The binder, an antibody Fv, covered a surface of strands and loops on the PH domain of insulin receptor substrate 1 from Xenopus tropicalis. One part of this surface was rich in lysine and arginine, and another offered aromatic side chains beside a loop of arginine, aspartate and glycines.

Target sequence: DIKKCGYLRKQKSMRKRYFVLRCPGTRGPARLEYYENEKKFRVAEGSGGPRGVLNLEEAFGVNKRSDAKKRHLLVIYTRDGGLGVSADGEEEQDEWYQAILEVQA

Starting binder: VH: QVQLVQSGAEVKKPGASVKVSCKASGYTFDNYSINWMRQAPGQGLEWMGWIDPDGGRTTYADKFQGRVTFTLDTSISTAYMELSRLRSDDTAVYYCARTLGDYVNPLAYWGQGTLVTVSS VL: DVVMTQSPLSLPVTLGQPASISCRSSQSLQVNPGHSALHWYLQKPGQSPQLLIYLVSIRASGVPDRFSGSGSGTDFTLKISRVEAEDVGVYYCMQGLQDPLTFGQGTKLEIK

In silico complex, binder last:
Amino acid sequence: DIKKCGYLRKQKSMRKRYFVLRCPGTRGPARLEYYENEKKFRVAEGSGGPRGVLNLEEAFGVNKRSDAKKRHLLVIYTRDGGLGVSADGEEEQDEWYQAILEVQA
Amino acid sequence: QVQLVQSGAEVKKPGASVKVSCKASGYTFDNYSINWMRQAPGQGLEWMGWIDPDGGRTTYADKFQGRVTFTLDTSISTAYMELSRLRSDDTAVYYCARTLGDYVNPLAYWGQGTLVTVSS
Amino acid sequence: DVVMTQSPLSLPVTLGQPASISCRSSQSLQVNPGHSALHWYLQKPGQSPQLLIYLVSIRASGVPDRFSGSGSGTDFTLKISRVEAEDVGVYYCMQGLQDPLTFGQGTKLEIK
């Protein structure tokens, strides 16, 4: 049920986290999970859970942003105030943006 | 149930320091920033800064830069605010608050407040 | 810094009547089309502030539907359709878009 995975940086912490975008289905809603790293993701499949989860069914907006600092930001707004992540480049930002829109459809 | 419980009231003399604690429960401590505000008697709210438990990154309002330090003890889910070189105009109720989410910073959960009185 | 300006600063209201509080920011708080990083808090006498409304118009958990928010960009309004005694306190708007986070001066609502 994985649509896309890879490393992005959380905006406030600037920590690199392994993000996993999951399609909606019997295992849960459309959601964006993140783990400390890819190794933790593989271990968590059998025993633990992600470090964090954002329920995309609660999202009311997804934006690409380019700040004055020219970061490749992707911002997801939810009832919980949102999640900001930064990609290494515009192409990666676009790929994540499109993938998120596809799992929300 | 998300809860922020702060340490008790303090009376300090000018020149001293104060350290206020904010113990969090009911959620994963590392997932949300802790913001600090203060409110002088009869006055409005003033933001002092935030600390992000995910990595310990901080921002301080310019007015407090050099006098305030935010720290954490993640093993007990507690944030601390230390204000040094206290003056009488630092008399205020100090609040910690957690966001709903860090991007746009709605402050959904507040501690009960800690009165710090600075008097000679 | 983003300056937040509230009006009125003092708001005496008759029970059961509507109330309206204005908040204006010195620069746009827009985060995407239709959404701005503007939040409202109520501080009841002797209590900590509590979140009433976030992102202009979304009511926090447990907030009655007589509270509503509207606005965009730099101009925002909090409305109470029928004031009740429990609504007494000081109302603050706050911008959450950028550091430093800044509050309006507060609007003291009281029953006349």

All structures and binding effects described here were computed, not measured. Binder residues carry VH or VL and are numbered sequentially along each chain; residues without a prefix belong to the target. Each trial edited the best design so far, called the reference.

## Trial 1: VL Y54K

The predicted verdict on VL Y54K was an improved binder. The framework tyrosine had rested against Arg79 and hydrogen-bonded to its backbone. Lysine kept that bond and added a salt bridge to Asp80, a likely source of the gain. New hydrogen bonds also appeared at VH Asn31 and VH Asp102. This variant became the reference.

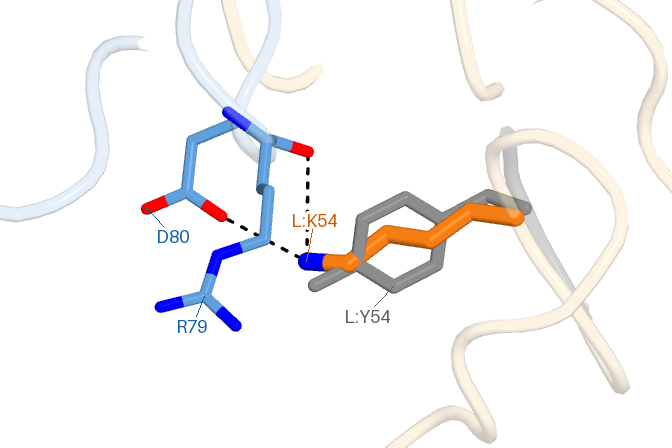
VL Y54K near Arg79 and Asp80, with the old binder laid onto the new pose, the old side chain gray, the new one orange and target residues blue. Throughout, dashed lines are the polar contacts of just the one model drawn; the discussion ignores those that don't recur across predictions.

## Trial 2: VL N32G

After VL N32G, predicted affinity was about level with the reference. Glycine gave up the CDR-L1 asparagine's contact with Phe60, and hydrogen bonds from VH Asn31 and VH Ser33 disappeared. The contacts did not explain why this cost so little. The edit was not kept.

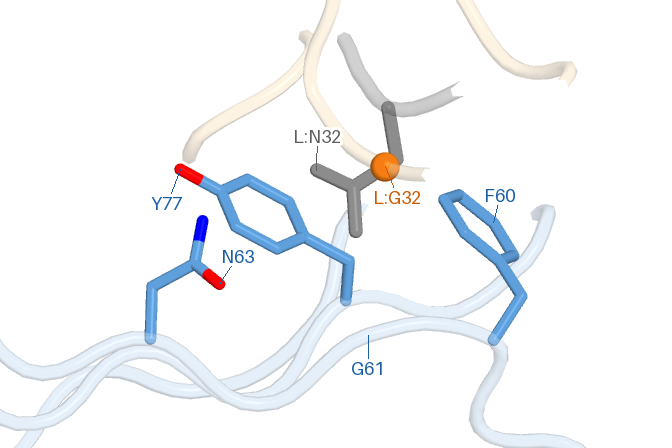
VL N32G beside Phe60, Asn63 and Tyr77.

## Trial 3: VH D54H

The computed effect of VH D54H on binding was negative. The CDR-H2 aspartate had formed salt bridges with Arg15 and Arg17 and a hydrogen bond with Ser13. Histidine touched and hydrogen-bonded to Arg15 alone. A mostly neutral ring probably suited this basic patch less well, and aspartate stayed.

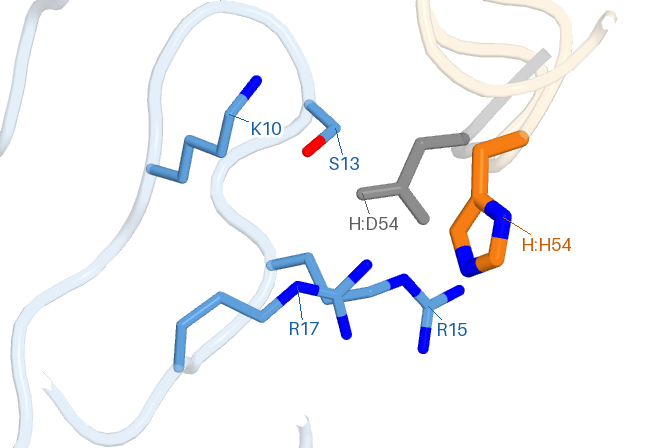
VH D54H among Lys10, Ser13, Arg15 and Arg17.

## Trial 4: VH D102G

For VH D102G, modelled binding was lower. The CDR-H3 aspartate had lain against Lys12 and Leu83 while its backbone hydrogen-bonded to that of Gly82. Glycine preserved only the backbone bond, suggesting that the side chain mattered too. The reference was unchanged.

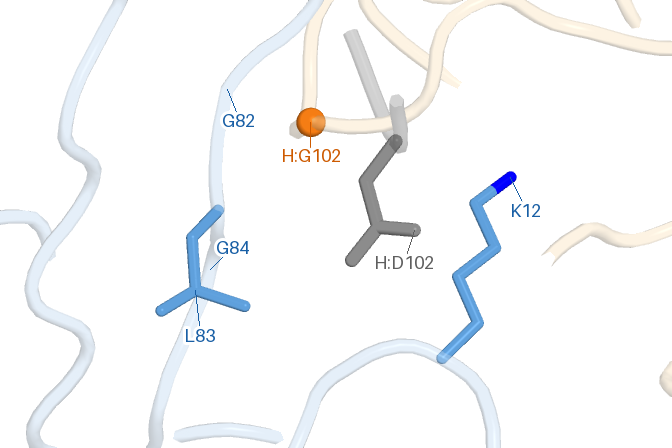
VH D102G with Lys12, Gly82 and Leu83.

## Trial 5: VH D102F

Put simply, VH D102F was predicted to make the binder stick less tightly. Phenylalanine still met Lys12 but lost Leu83 and the Gly82 bond. Since both removing and enlarging the side chain hurt, aspartate's modest size or its charge near Lys12 probably counted. It was retained.

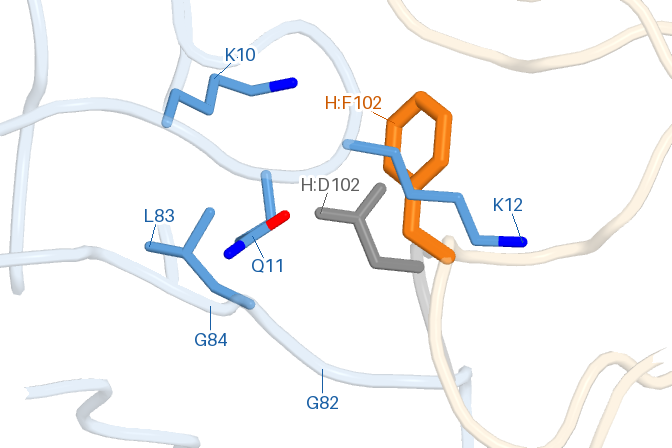
VH D102F near Lys12, Gly82 and Leu83.

## Trial 6: VH S33E/VL K54E

The predicted verdict on VH S33E/VL K54E was a severely impaired binder. In the reference, VH Ser33 of CDR-H1 hydrogen-bonded to Lys12, and VL Lys54 paired with Asp80. The variant could not be placed reliably on the target, so its contacts were unknown. Repulsion between VL Glu54 and Asp80 was plausible, but neither edit was tested alone. Both were discarded.

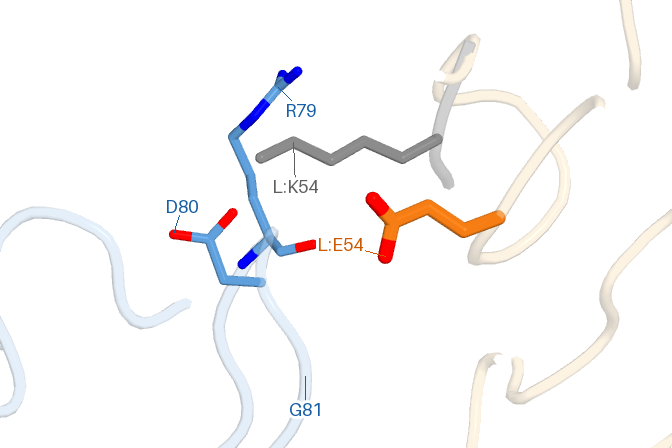
VL K54E with Arg79, Asp80 and Gly81.

## Trial 7: VH T28A

After VH T28A, expected affinity roughly matched the reference. The CDR-H1 threonine had only grazed Arg51, and alanine made no lasting contact, consistent with a position at the rim of the interface. Threonine remained.

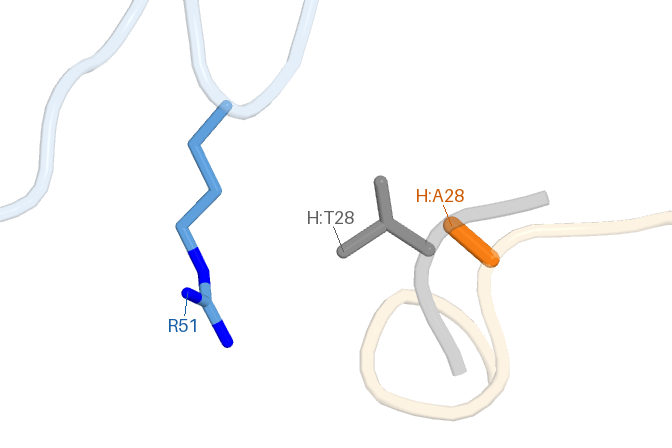
VH T28A beside Arg51.

## Trial 8: VH G101E

The modelled effect of VH G101E on binding was negative. The CDR-H3 glycine had shared a backbone hydrogen bond with Asp80. Glutamate lay against Gly81 and Gly82 instead, and neighbouring VH Asp102 lost its hold on Gly82 and Leu83. Despite new hydrogen bonds elsewhere, an acidic side chain probably disturbed the close fit against the Asp80 loop. Glycine was kept.

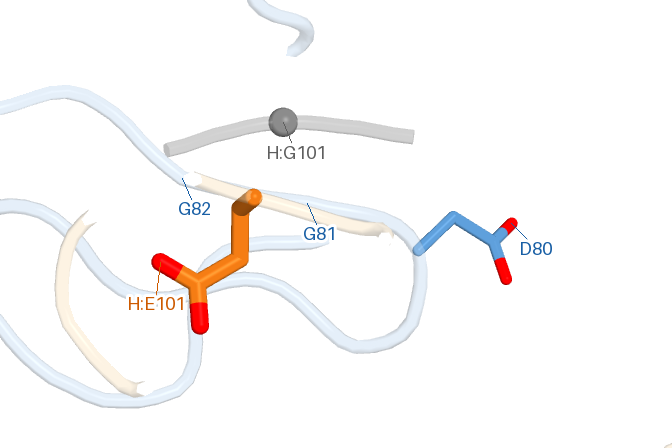
VH G101E with Asp80, Gly81 and Gly82.

## Trial 9: VH N31V

For VH N31V, computed binding held about steady. The CDR-H1 asparagine had hydrogen-bonded to Tyr34 and the Arg51 backbone, whereas nonpolar valine merely brushed both residues. A new salt bridge from VH Asp54 to Arg51 may have compensated. The reference stood.

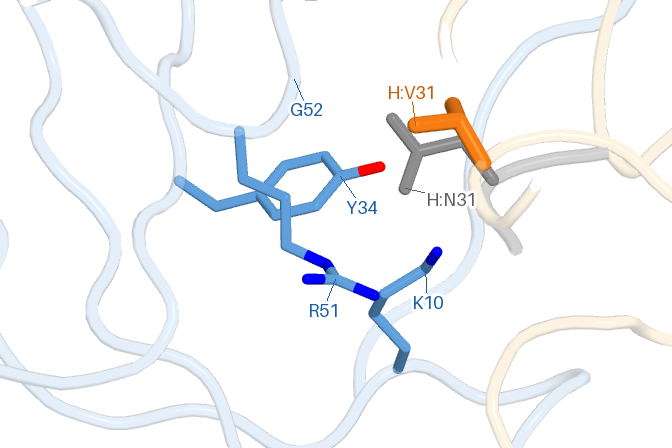
VH N31V near Lys10, Tyr34 and Arg51.

## Trial 10: VL I58V

VL I58V was predicted to leave the binder sticking much as before. Shortening this CDR-L2 side chain removed its contact with Arg79, which apparently contributed little. The edit was not carried forward.

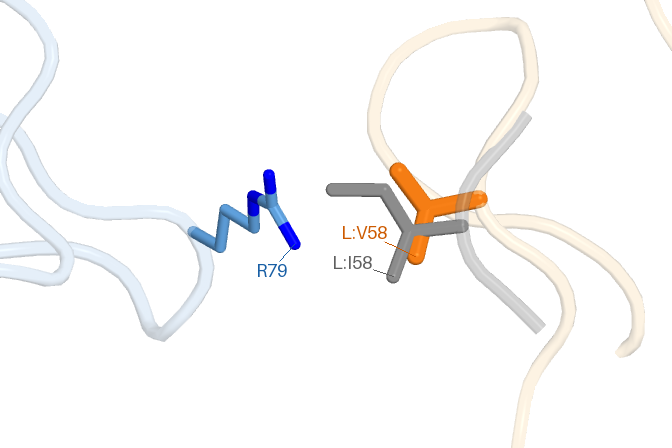
VL I58V beside Arg79.

## Trial 11: VH N105F

The computed verdict on VH N105F was an impaired binder. The CDR-H3 asparagine had scarcely reached Lys12. Phenylalanine pressed against it, but VH Ser33 and VH Asp102 lost their own contacts with that lysine, and VH Tyr103 lost its backbone bond to Gly81. The ring may have crowded its neighbours, and the edit was dropped.

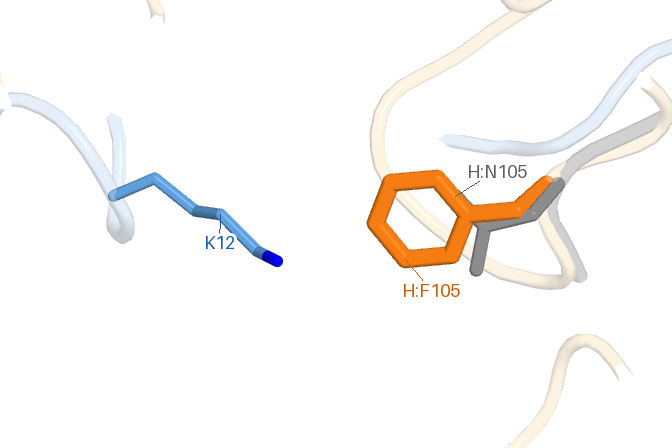
VH N105F next to Lys12.

## Trial 12: VL H35M

After VL H35M, the binder showed a predicted loss in affinity. Both side chains at this CDR-L1 position touched Phe60, but with methionine, VH Tyr103 lost contact with Gln11, Leu83 and Gly84. The rigid histidine ring may have helped to position CDR-H3. Histidine stayed.

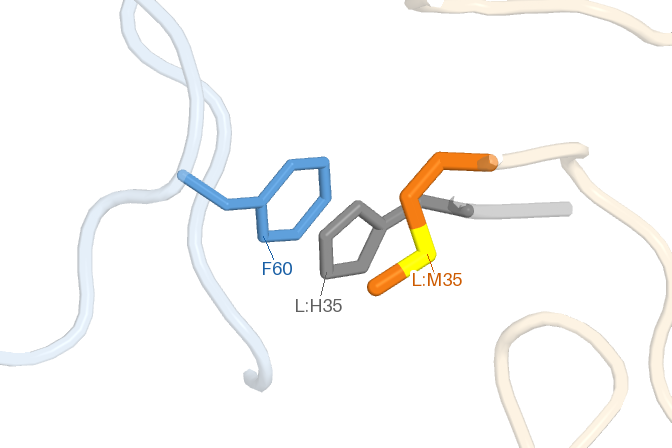
VL H35M beside Phe60.

## Trial 13: VH D52Y/G55S

The predicted effect of VH D52Y/G55S on binding was strongly positive. In CDR-H2, VH Asp52 had touched only Ser13, and VH Gly55 had made no stable contact. Tyrosine lay along Lys12 and Ser13 and hydrogen-bonded to Lys10, while serine bonded to the Ser13 backbone. VH Asp54 traded its Arg15 salt bridge for a hydrogen bond from its own backbone, and VH Asn105 gained a bond to Lys12.

A broad ring and added hydroxyl groups probably complemented this polar loop more fully, though the gain could not be assigned to either edit alone. The pair entered the reference.

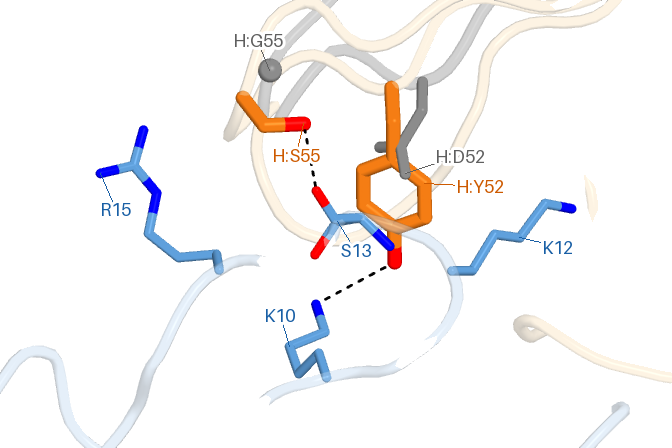
VH D52Y/G55S with Lys10, Lys12, Ser13 and Arg15.

## Trial 14: VL L55D

For VL L55D, modelled binding was far lower. The CDR-L2 leucine had nestled against Phe60 and Arg79. Aspartate only skimmed Phe60, and the backbone bond from VH Gly101 to Asp80 was among the contacts lost. Replacing a hydrophobic side chain with a charge beside an aromatic ring was probably costly, even with an arginine nearby. Leucine was retained.

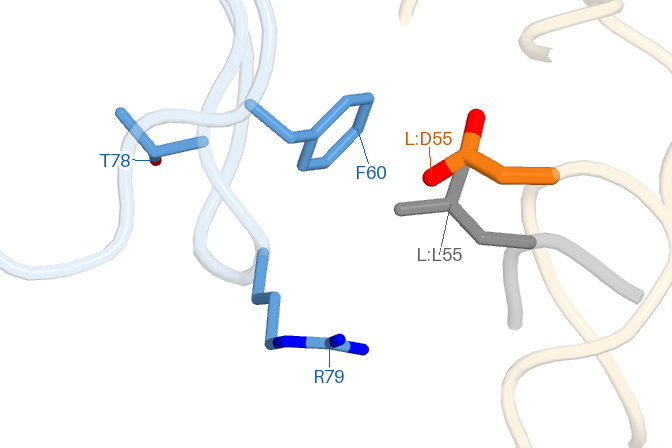
VL L55D near Phe60, Thr78 and Arg79.

## Trial 15: VH Y103V

Put simply, VH Y103V was predicted to make the binder stick more tightly. The CDR-H3 tyrosine had hydrogen-bonded to Gln11 and touched Val75, Tyr77, Leu83 and Gly84. Valine kept Tyr77 and the backbone bond to Gly81 and picked up Gly82, while VH Asp30 gained a salt bridge to Arg17. The local contacts did not readily explain the gain, although a compact side chain may have let the loop settle better. This variant became the reference.

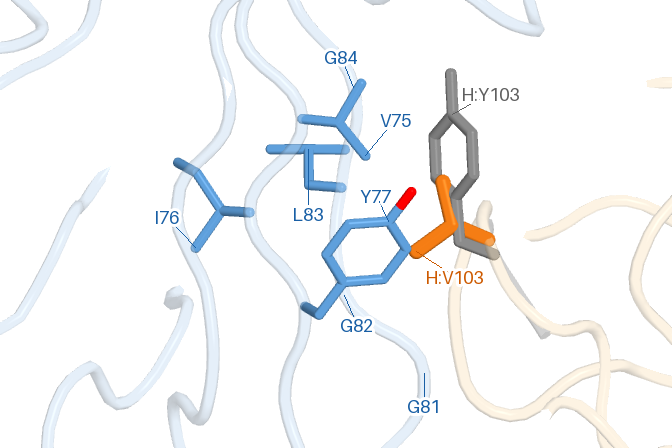
VH Y103V with Val75, Tyr77 and Gly81 through Gly84.

## Trial 16: VL N32S

The predicted verdict on VL N32S was a roughly equivalent binder. Serine preserved the asparagine's contact with Phe60 but not its hydrogen bond to Asn63. Together with the glycine variant, this suggested a tolerant position. The edit was not adopted.

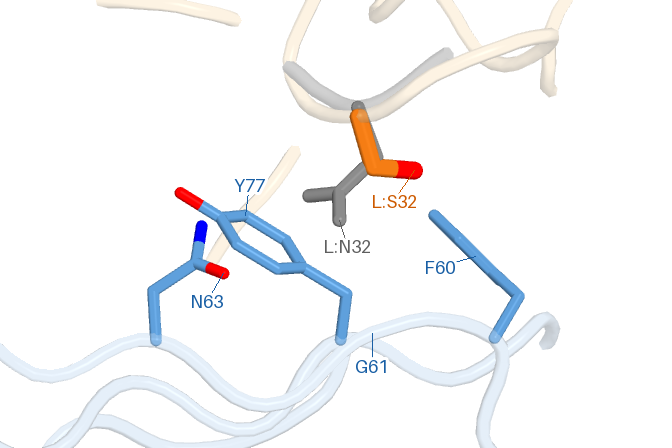
VL N32S beside Phe60, Asn63 and Tyr77.

## The resulting design

The best design overall was that of trial 15, carrying VH D52Y/G55S/Y103V and VL Y54K. It was predicted to bind far better than the start, with a confidently modelled interface.

Final binder: VH: QVQLVQSGAEVKKPGASVKVSCKASGYTFDNYSINWMRQAPGQGLEWMGWIYPDSGRTTYADKFQGRVTFTLDTSISTAYMELSRLRSDDTAVYYCARTLGDVVNPLAYWGQGTLVTVSS VL: DVVMTQSPLSLPVTLGQPASISCRSSQSLQVNPGHSALHWYLQKPGQSPQLLIKLVSIRASGVPDRFSGSGSGTDFTLKISRVEAEDVGVYYCMQGLQDPLTFGQGTKLEIK

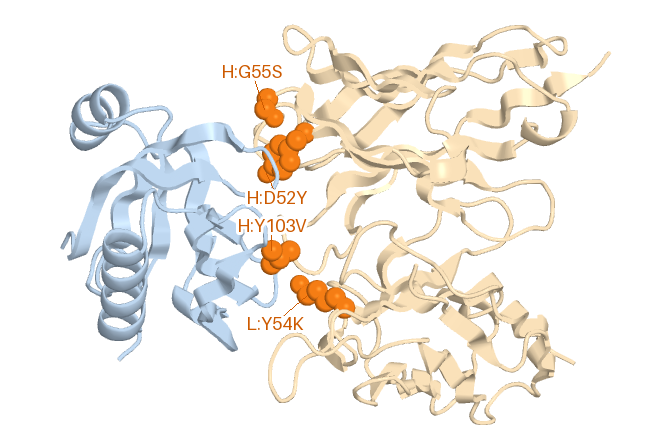
The whole final complex, with the target pale blue, the binder pale orange and side chains that differ from the start as orange spheres.

On the basic stretch from Lys10 to Arg17, the predictions favored aspartate at VH positions 54 and 102, along with the pair VH Tyr52 and VH Ser55. Around Tyr77 and the Asp80 loop, they favored a positive VL Lys54, a compact VH Val103 and the close backbone approach allowed by VH Gly101. Against Phe60, they favored hydrophobic VL Leu55 and the ring of VL His35. VH positions 28 and 31 and VL positions 32 and 58 tolerated the edits tried.

The predictions argued against phenylalanine at VH position 102 or 105, acids at VH position 101 or VL position 55, and the combination VH S33E/VL K54E. Despite the target's many basic residues, negative charge appeared to help only where the local partners suited it.